Engineer: The target is a class I SAM-dependent methyltransferase from Streptomyces.

Target sequence: MPGLRLFHADAVDHLGREEPYDVIYSVSAVHFFDPNRLFPALADRLVPGGRLYFTVLHTNSEGRAPSSTPTPRPELLHLAGGGTLTLHMWVLTPDLWESLLDQHGLEVRDVTALDAPQETNRASYRLFEARRPHN

Starting binder: MSDEELSKEIKKIAIETLEKIIKLIEEGKEVDDGEISEESSKKLKDIGIDLDAGFLLIFLANLRKN

The two are predicted to dock like this:
């Protein structure tokens, strides 16, 4: 997916060029980025006390468990129009996500489990609330 | 609005947005990231999140080229 690869590169570069934000909100995107590149960029672009909300994939549609190693793995996406695409994603345990956020100065305040409502889809997600601490 | 109440509202909007994206993918329909981003931005503005002050939506380009 050309847009997916462009988003990965553009998002990290874009954050480096913008003024700081009170809130950063991201849905269905964070797991496509190397957290050791993304999270320091996010922390730098939040004001002190600024808030970060994002969702990540936790299990894929077949129920494959997340990794406890901070490396990407291939995941299969089903495209509109019936095709498929293999993309690399960081599908990580909640403990690992929290550890990576903490390493980059982002304090996790809450993790919400979001299981897929569809009985035929075993995908699940996690919604993280984090913040940059006040000075 | 309290910090806890605001956080609950932001999370509610994020969950609704995620569920909409999942449903579109499951139905084999196109995910229009511009439309979804605009809808989310309107909901966030309604609860006091100032989009002009630097809120950056980072999503959905993952699903198609802009």
């Amino acid at each position: 997916m050309p847009g997916l690869r462009l988003f990965h590169a553009d998002a990290v570069d874009h954050l480096g060029r913008e003024e700081p934000y009170d809130v950063i909100y991201s849905v269905s995107a964070v797991h496509f980025f190397d957290p050791n590149r993304l999270f320091p960029a996010l922390a730098d672009r939040l004001v002190p006390g600024g808030r970060l909300y994002f969702t990540v994939l936790h299990t894929n549609s077949e129920g494959r468990a997340p990794s406890s190693t901070p490396t990407p793995r291939p995941e299969l996406l089903h495209l509109a129009g019936g095709g498929t695409l293999t993309l690399h994603m960081w599908v990580l345990t909640p403990d690992l996500w929290e550890s990576l956020l903490d390493q980059h100065g982002l304090e996790v305040r809450d993790v919400t489990a979001l299981d897929a409502p569809q009985e035929t889809n075993r995908a699940s997600y996690r919604l993280f609330e984090a913040r940059r601490p006040h000075n | 609005m309290s910090d806890e109440e605001l956080s609950k509202e932001i999370k509610k909007i994020a969950i609704e947005t995620l569920e909409k994206i999942i449903k579109l993918i499951e139905e084999g329909k196109e995910v229009d990231d511009g439309e979804i981003s605009e809808e989310s931005s309107k909901k966030l503005k309604d609860i006091g999140i100032d989009l002009d002050a630097g809120f950056l939506l980072i999503f959905l380009a993952n699903l198609r080229k802009n």

Analyst: All structures and binding outcomes here are computed predictions, with no experiment behind them.

Engineer: In the binder's second strand, Phe59 grazes target Phe7, Val27 and Ala29. Which way does binding move with phenylalanine 59 to methionine?

Analyst: Nowhere; predicted binding stays flat, so the starting design remains the incumbent. Met59 rests against target Ala29 and the binder repositions. The aromatic ring seems to add little here.

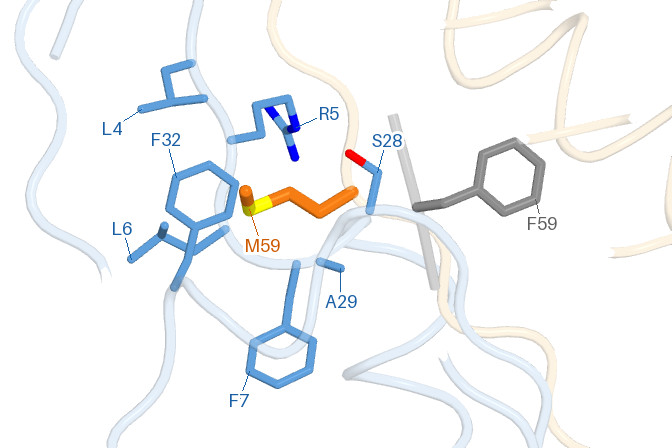
Phenylalanine 59 to methionine, with the old side chain gray, the new one orange, and target residues including Phe7, Ser28 and Ala29 blue. In every panel, a dashed line is a polar contact in that particular model; the text follows the consensus of the predictions, so the two can differ.

Engineer: Leu18, in the binder's first helix, nestles against target Val27, Thr55 and Tyr125. Does leucine 18 to phenylalanine strengthen binding?

Analyst: No, predicted binding gets weaker. The candidate has no reliable placement on the target, so its contacts are unknown. A rigid ring may not fit the space that leucine fills.

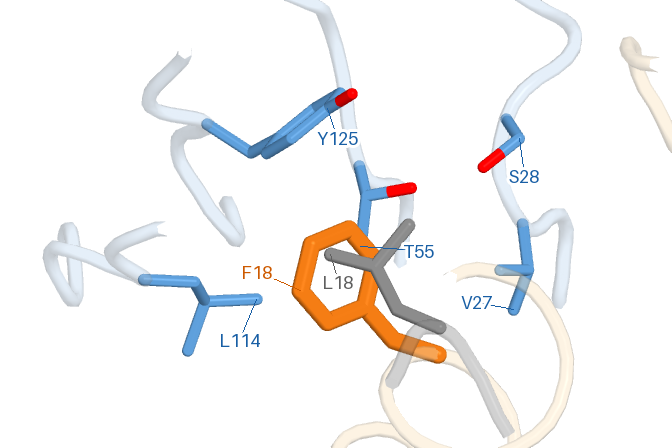
Leucine 18 to phenylalanine, with target Val27, Thr55 and Tyr125.

Engineer: Ala14, on that helix, touches target Tyr25 and Leu127. If I order alanine 14 to valine, should it bind better or worse than the incumbent?

Analyst: Better in the predictions, and it becomes the incumbent. Val14 keeps the same partners, probably filling the hydrophobic gap more fully. The binder resettles, its Asp3 gaining a salt bridge to target Arg131 and its Ile21 meeting target Val27, though its Thr17 loses a hydrogen bond to target Tyr25.

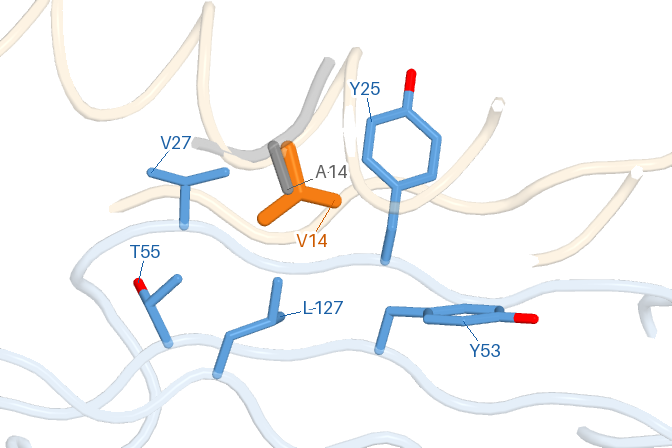
Alanine 14 to valine, with target Tyr25, Val27 and Leu127.

Engineer: Binder Lys29 sits in a loop, with no lasting target contact. Is the interaction likely to be reinforced by lysine 29 to leucine?

Analyst: No, it is predicted to stay much as it is, and the incumbent stands. Leu29 only brushes target Leu79, probably too lightly to matter. Binder Val14 gains target Val27, while binder Ser40 and Leu44 leave target Tyr25.

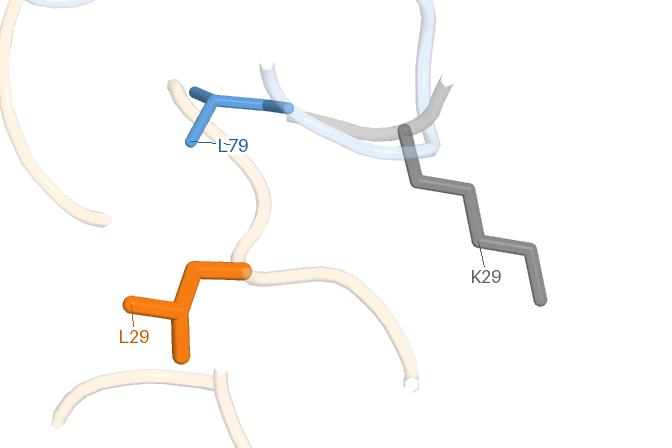
Lysine 29 to leucine near target Leu79, with the old binder laid onto the new pose.

Engineer: Ser7, in the binder's first helix, hydrogen-bonds to target Tyr53 and Glu129. Is complex formation favoured or disfavoured by serine 7 to tryptophan?

Analyst: Strongly disfavoured, by prediction. No trustworthy bound arrangement emerges. Tryptophan removes the hydroxyl and probably crowds a spot where the helix lies close to the target's sheet.

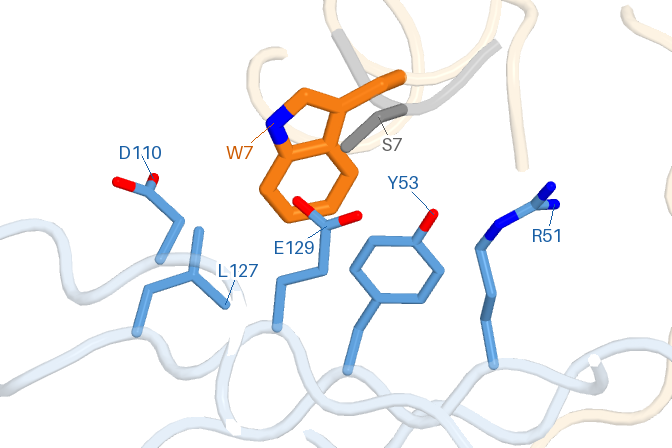
Serine 7 to tryptophan, with target Arg51, Tyr53 and Glu129.

Engineer: Ala53, in the binder's first strand, lies against target Val23 and Tyr25. Does alanine 53 to histidine improve binding, or is it a liability?

Analyst: It's a predicted liability. His53 makes only glancing contact with target Pro20 and Tyr21. The larger, polar ring seems unable to take over alanine's snug hydrophobic seat.

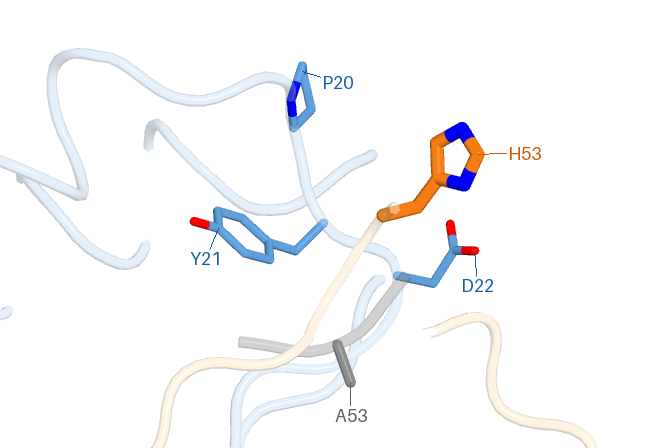
Alanine 53 to histidine near target Pro20, Tyr21 and Asp22, with the old binder laid onto the new pose.

Engineer: Lys11, in the binder's first helix, lies along target Tyr53, Leu127 and Glu129, forming salt bridges with Asp110 and Glu129. Where does lysine 11 to methionine take binding?

Analyst: Sharply downward in the predictions, with no dependable pose. Methionine keeps a long nonpolar chain but lacks the charge, which suggests that this acidic patch needs a positive partner.

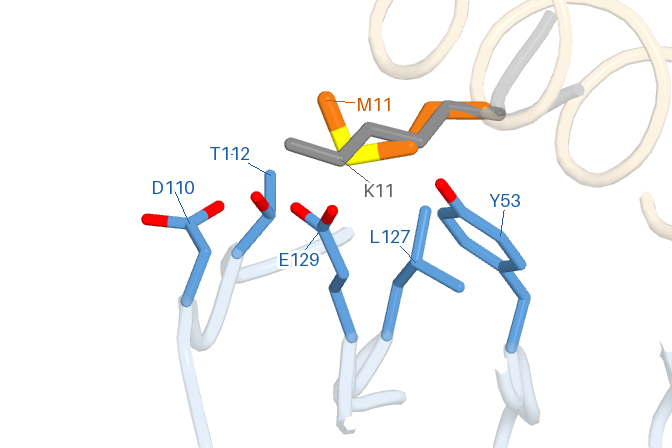
Lysine 11 to methionine, with target Tyr53, Asp110, Leu127 and Glu129.

Engineer: Lys20, on the same helix, makes no consistent contact with the target. Does lysine 20 to tyrosine strengthen binding?

Analyst: Yes, predicted binding strengthens, and this candidate is the new incumbent. Tyr20 has no stable target contact either. Binder Asp3 leans on target Arg51 and loses its bridge to Arg131, and binder Leu56 leaves target Ala11. These contacts don't explain the gain.

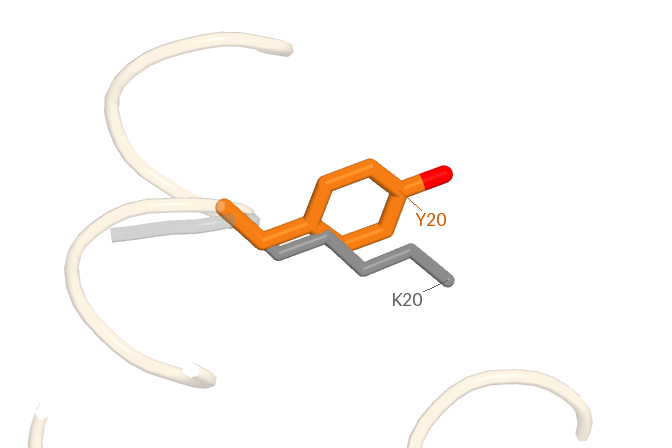
Lysine 20 to tyrosine, with no target residue close enough to be drawn.

Engineer: Binder Val14 sits against target Tyr25 and Leu127. Would an order for valine 14 to isoleucine get me a better or worse binder?

Analyst: Worse; predicted binding drops, so valine stays. Ile14 also reaches target Val27 and Tyr53, but the binder moves and its Phe55 loses target Tyr25. The site seems to have room for a little more than alanine, with isoleucine overfilling it. Touching more residues need not mean fitting better.

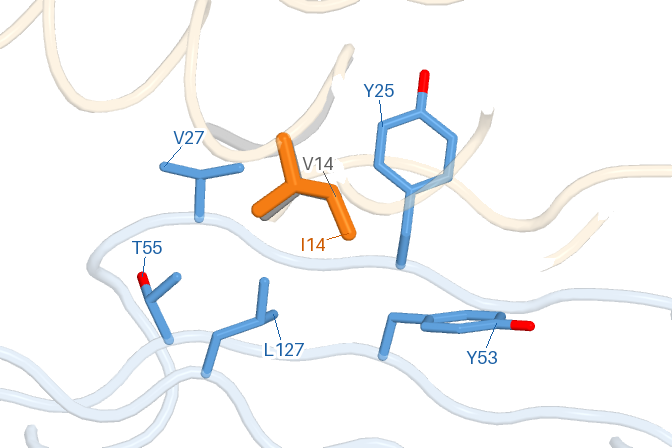
Valine 14 to isoleucine, with target Tyr25, Val27, Tyr53 and Leu127.

Engineer: Ser41, in the binder's second helix, makes a backbone hydrogen bond to target Tyr25. Is serine 41 to glycine likely to reinforce the interaction?

Analyst: No, the predictions leave it about as it is, and serine stays. Gly41 just skims target Tyr25, and binder Lys11 loses its close packing with target Glu129. The hydrogen bond appears dispensable.

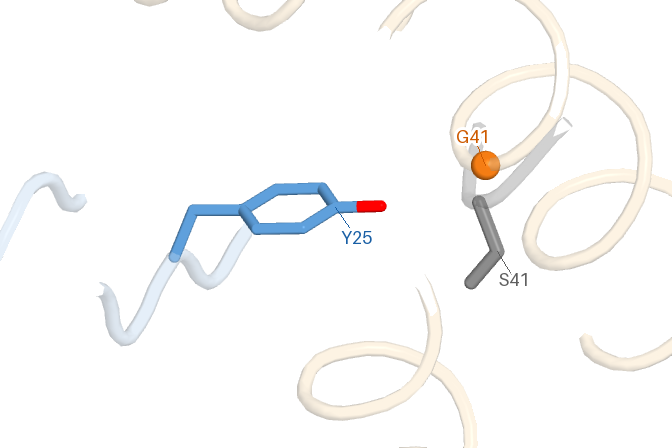
Serine 41 to glycine, with target Tyr25.

Engineer: Leu44, further along that helix, also rests on target Tyr25. Does leucine 44 to methionine favour or disfavour the complex?

Analyst: It is predicted to favour it greatly, making this the incumbent. Met44 keeps target Tyr25, and its flexible, unbranched chain may fit the ring better. As the binder adjusts, its Asp52 gains packing and a hydrogen bond with target Tyr21, and its Asp3 regains the bridge to target Arg131. Binder Ser41 loses its hydrogen bond. The benefit may come partly from this wider rearrangement.

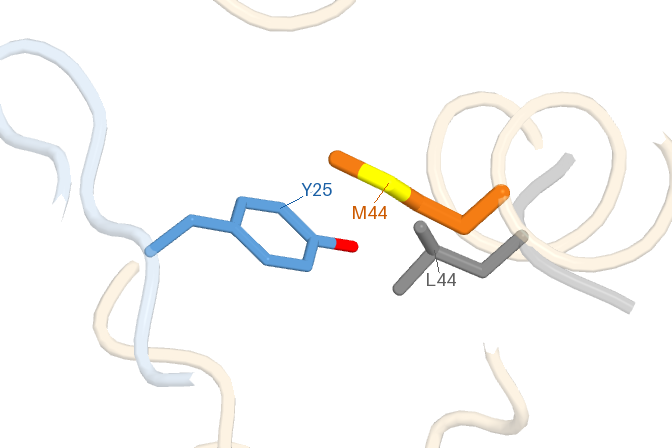
Leucine 44 to methionine, with target Tyr25.

Engineer: Asn62, in the binder's second strand, touches target Asp22 and hydrogen-bonds to its backbone. Is asparagine 62 to leucine an improvement or a liability?

Analyst: A severe liability, as modelled. Leu62 finds no lasting partner. Binder Phe59 loses its backbone pairing with target Tyr25, and binder Asp52 leaves target Tyr21. The amide, which leucine lacks, probably helps hold the strand in place.

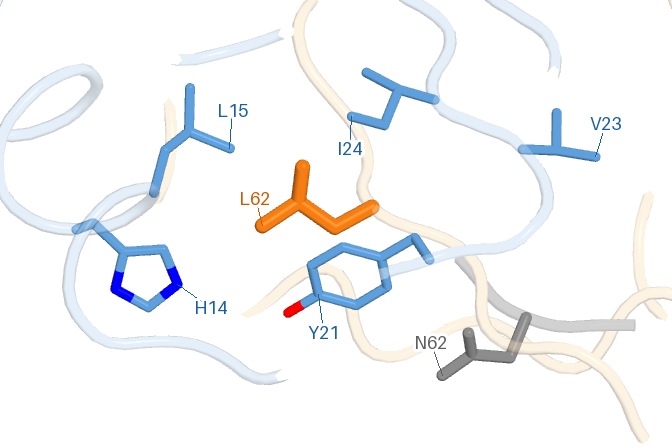
Asparagine 62 to leucine near target Tyr21, Val23 and Ile24, with the old binder laid onto the new pose.

Engineer: Ile58, in the same strand, contacts target Phe33. Which direction does binding move with isoleucine 58 to tyrosine?

Analyst: Steeply downward, by prediction. Tyr58 meets target Phe7 instead. Binder Leu57 loses its backbone hydrogen bond to target Ser26, and binder Asp52 loses target Tyr21. The longer ring likely displaces the strand.

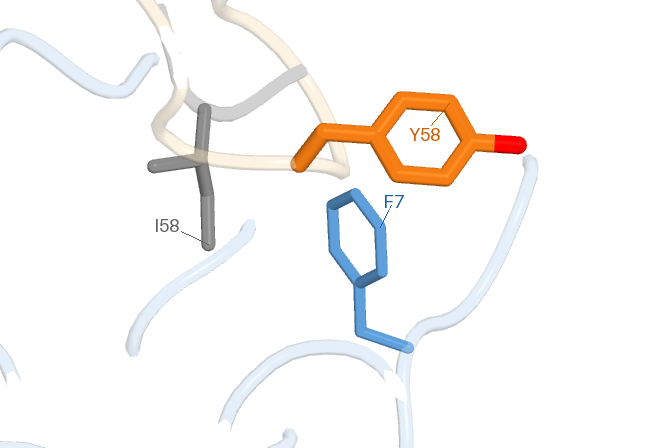
Isoleucine 58 to tyrosine near target Phe7, with the old binder laid onto the new pose.

Engineer: Binder Leu18 still sits among target Val27, Thr55 and Tyr125. Does leucine 18 to isoleucine strengthen binding?

Analyst: No, predicted binding gets much weaker. Ile18 touches the same residues, so the contacts don't account for it. Since phenylalanine also fares worse, leucine's particular shape may matter. Isoleucine branches nearer the backbone, which can alter packing and suits a helix less well.

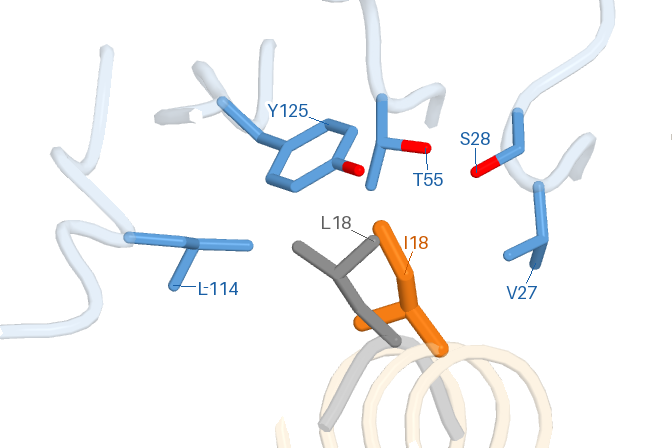
Leucine 18 to isoleucine, with target Val27, Thr55 and Tyr125.

Engineer: Leu60, in the binder's second strand, tucks against target Leu15, Tyr21 and Ile24. If I order leucine 60 to tryptophan, should I expect better or worse binding?

Analyst: Worse, the predictions say. Trp60 holds no regular target contact. Binder Phe59 loses both packing and backbone pairing with target Tyr25, and binder Asp52 loses its hydrogen bond to target Tyr21. Tryptophan is probably too bulky for this hydrophobic recess.

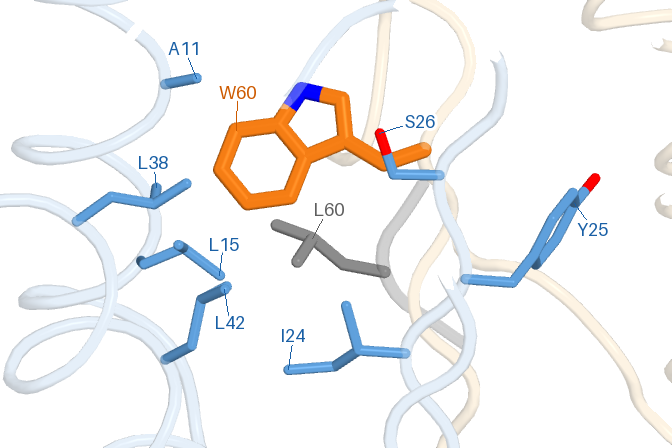
Leucine 60 to tryptophan near target Leu15, Ile24 and Tyr25, with the old binder laid onto the new pose.

Engineer: Leu56, in the loop between the binder's strands, touches target Phe7 and Phe33. Is the interaction likely to be reinforced by leucine 56 to tryptophan?

Analyst: No, it is predicted to be badly undermined. Trp56 contacts target Ala11 and Phe33 and makes a backbone hydrogen bond to target Ser26. However, binder Leu57 loses its backbone bonds to target Ser26 and Val27. Accommodating the ring seems to pull the loop out of alignment.

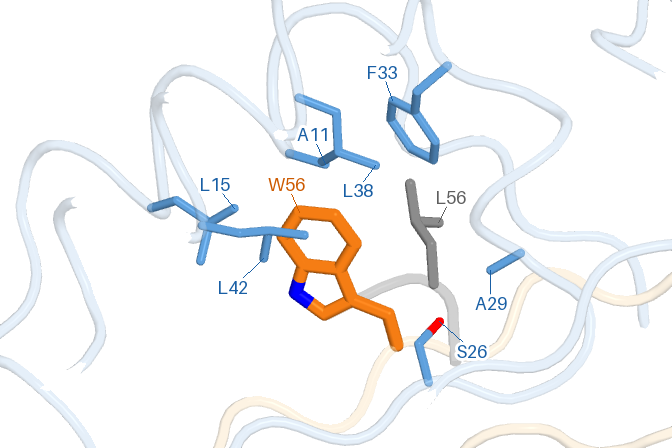
Leucine 56 to tryptophan near target Ala11, Ser26 and Phe33, with the old binder laid onto the new pose.

Engineer: Binder Asn62 still touches target Asp22 and bonds to its backbone. Is complex formation favoured or disfavoured by asparagine 62 to aspartate?

Analyst: Disfavoured in the predictions. Asp62 lies against target Arg5 and Leu6 instead, while binder Asp52 and Ile58 lose target Tyr21 and Phe33 respectively. Like leucine, aspartate lacks the amide's hydrogen-bond donor, and target Asp22 may also repel its charge.

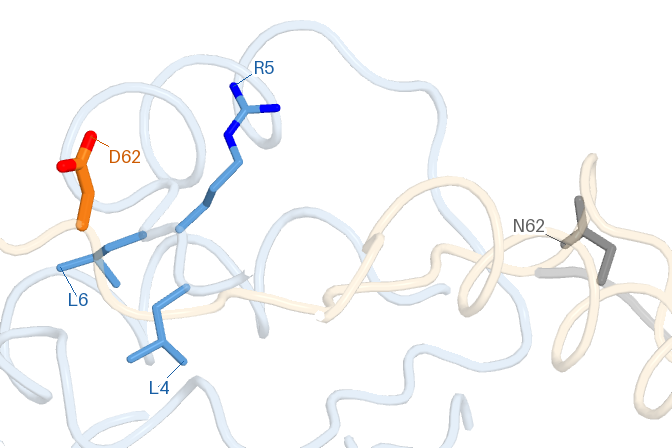
Asparagine 62 to aspartate near target Leu4, Arg5 and Leu6, with the old binder laid onto the new pose.

Engineer: Which design comes out best overall?

Analyst: The one carrying alanine 14 to valine, lysine 20 to tyrosine and leucine 44 to methionine. It is predicted to bind far better than the start, with a confidently modelled interface.

Final binder: MSDEELSKEIKKIVIETLEYIIKLIEEGKEVDDGEISEESSKKMKDIGIDLDAGFLLIFLANLRKN

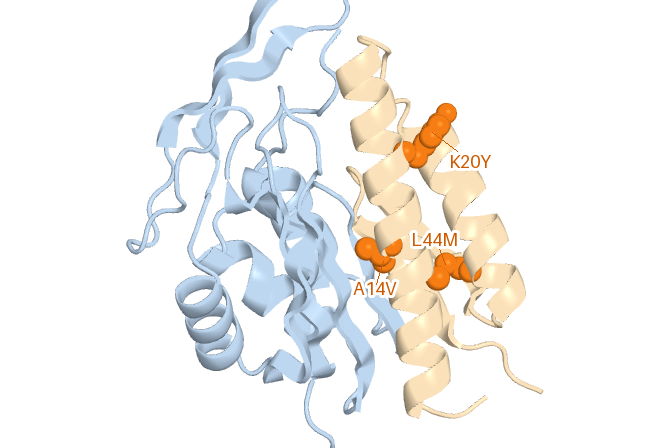
The whole final complex, with the target pale blue, the binder pale orange and the side chains that differ from the start as orange spheres.

Engineer: What does this target want from a binder?

Analyst: The predictions favour a helix lying across the target's sheet and a strand pairing with the target backbone from Asp22 to Tyr25. On the helix, they favour small, polar Ser7 by target Tyr53 and Glu129, positively charged Lys11 by target Asp110 and Glu129, and closely sized hydrophobic side chains, valine at binder position 14 and leucine at 18. In the second helix, methionine at 44 is preferred against target Tyr25.

Along the binder's strands and their connecting loop, the predictions favour a small residue at 53, aliphatic side chains at 56, 58 and 60, and a neutral amide at 62. Binder positions 29, 41 and 59 tolerate the substitutions tried, and tyrosine at 20 helps for reasons that remain unclear. The predictions argue against putting large rings at snug sites, removing the charge of binder Lys11, treating leucine and isoleucine as interchangeable, and gaining side-chain contacts at the cost of backbone pairing.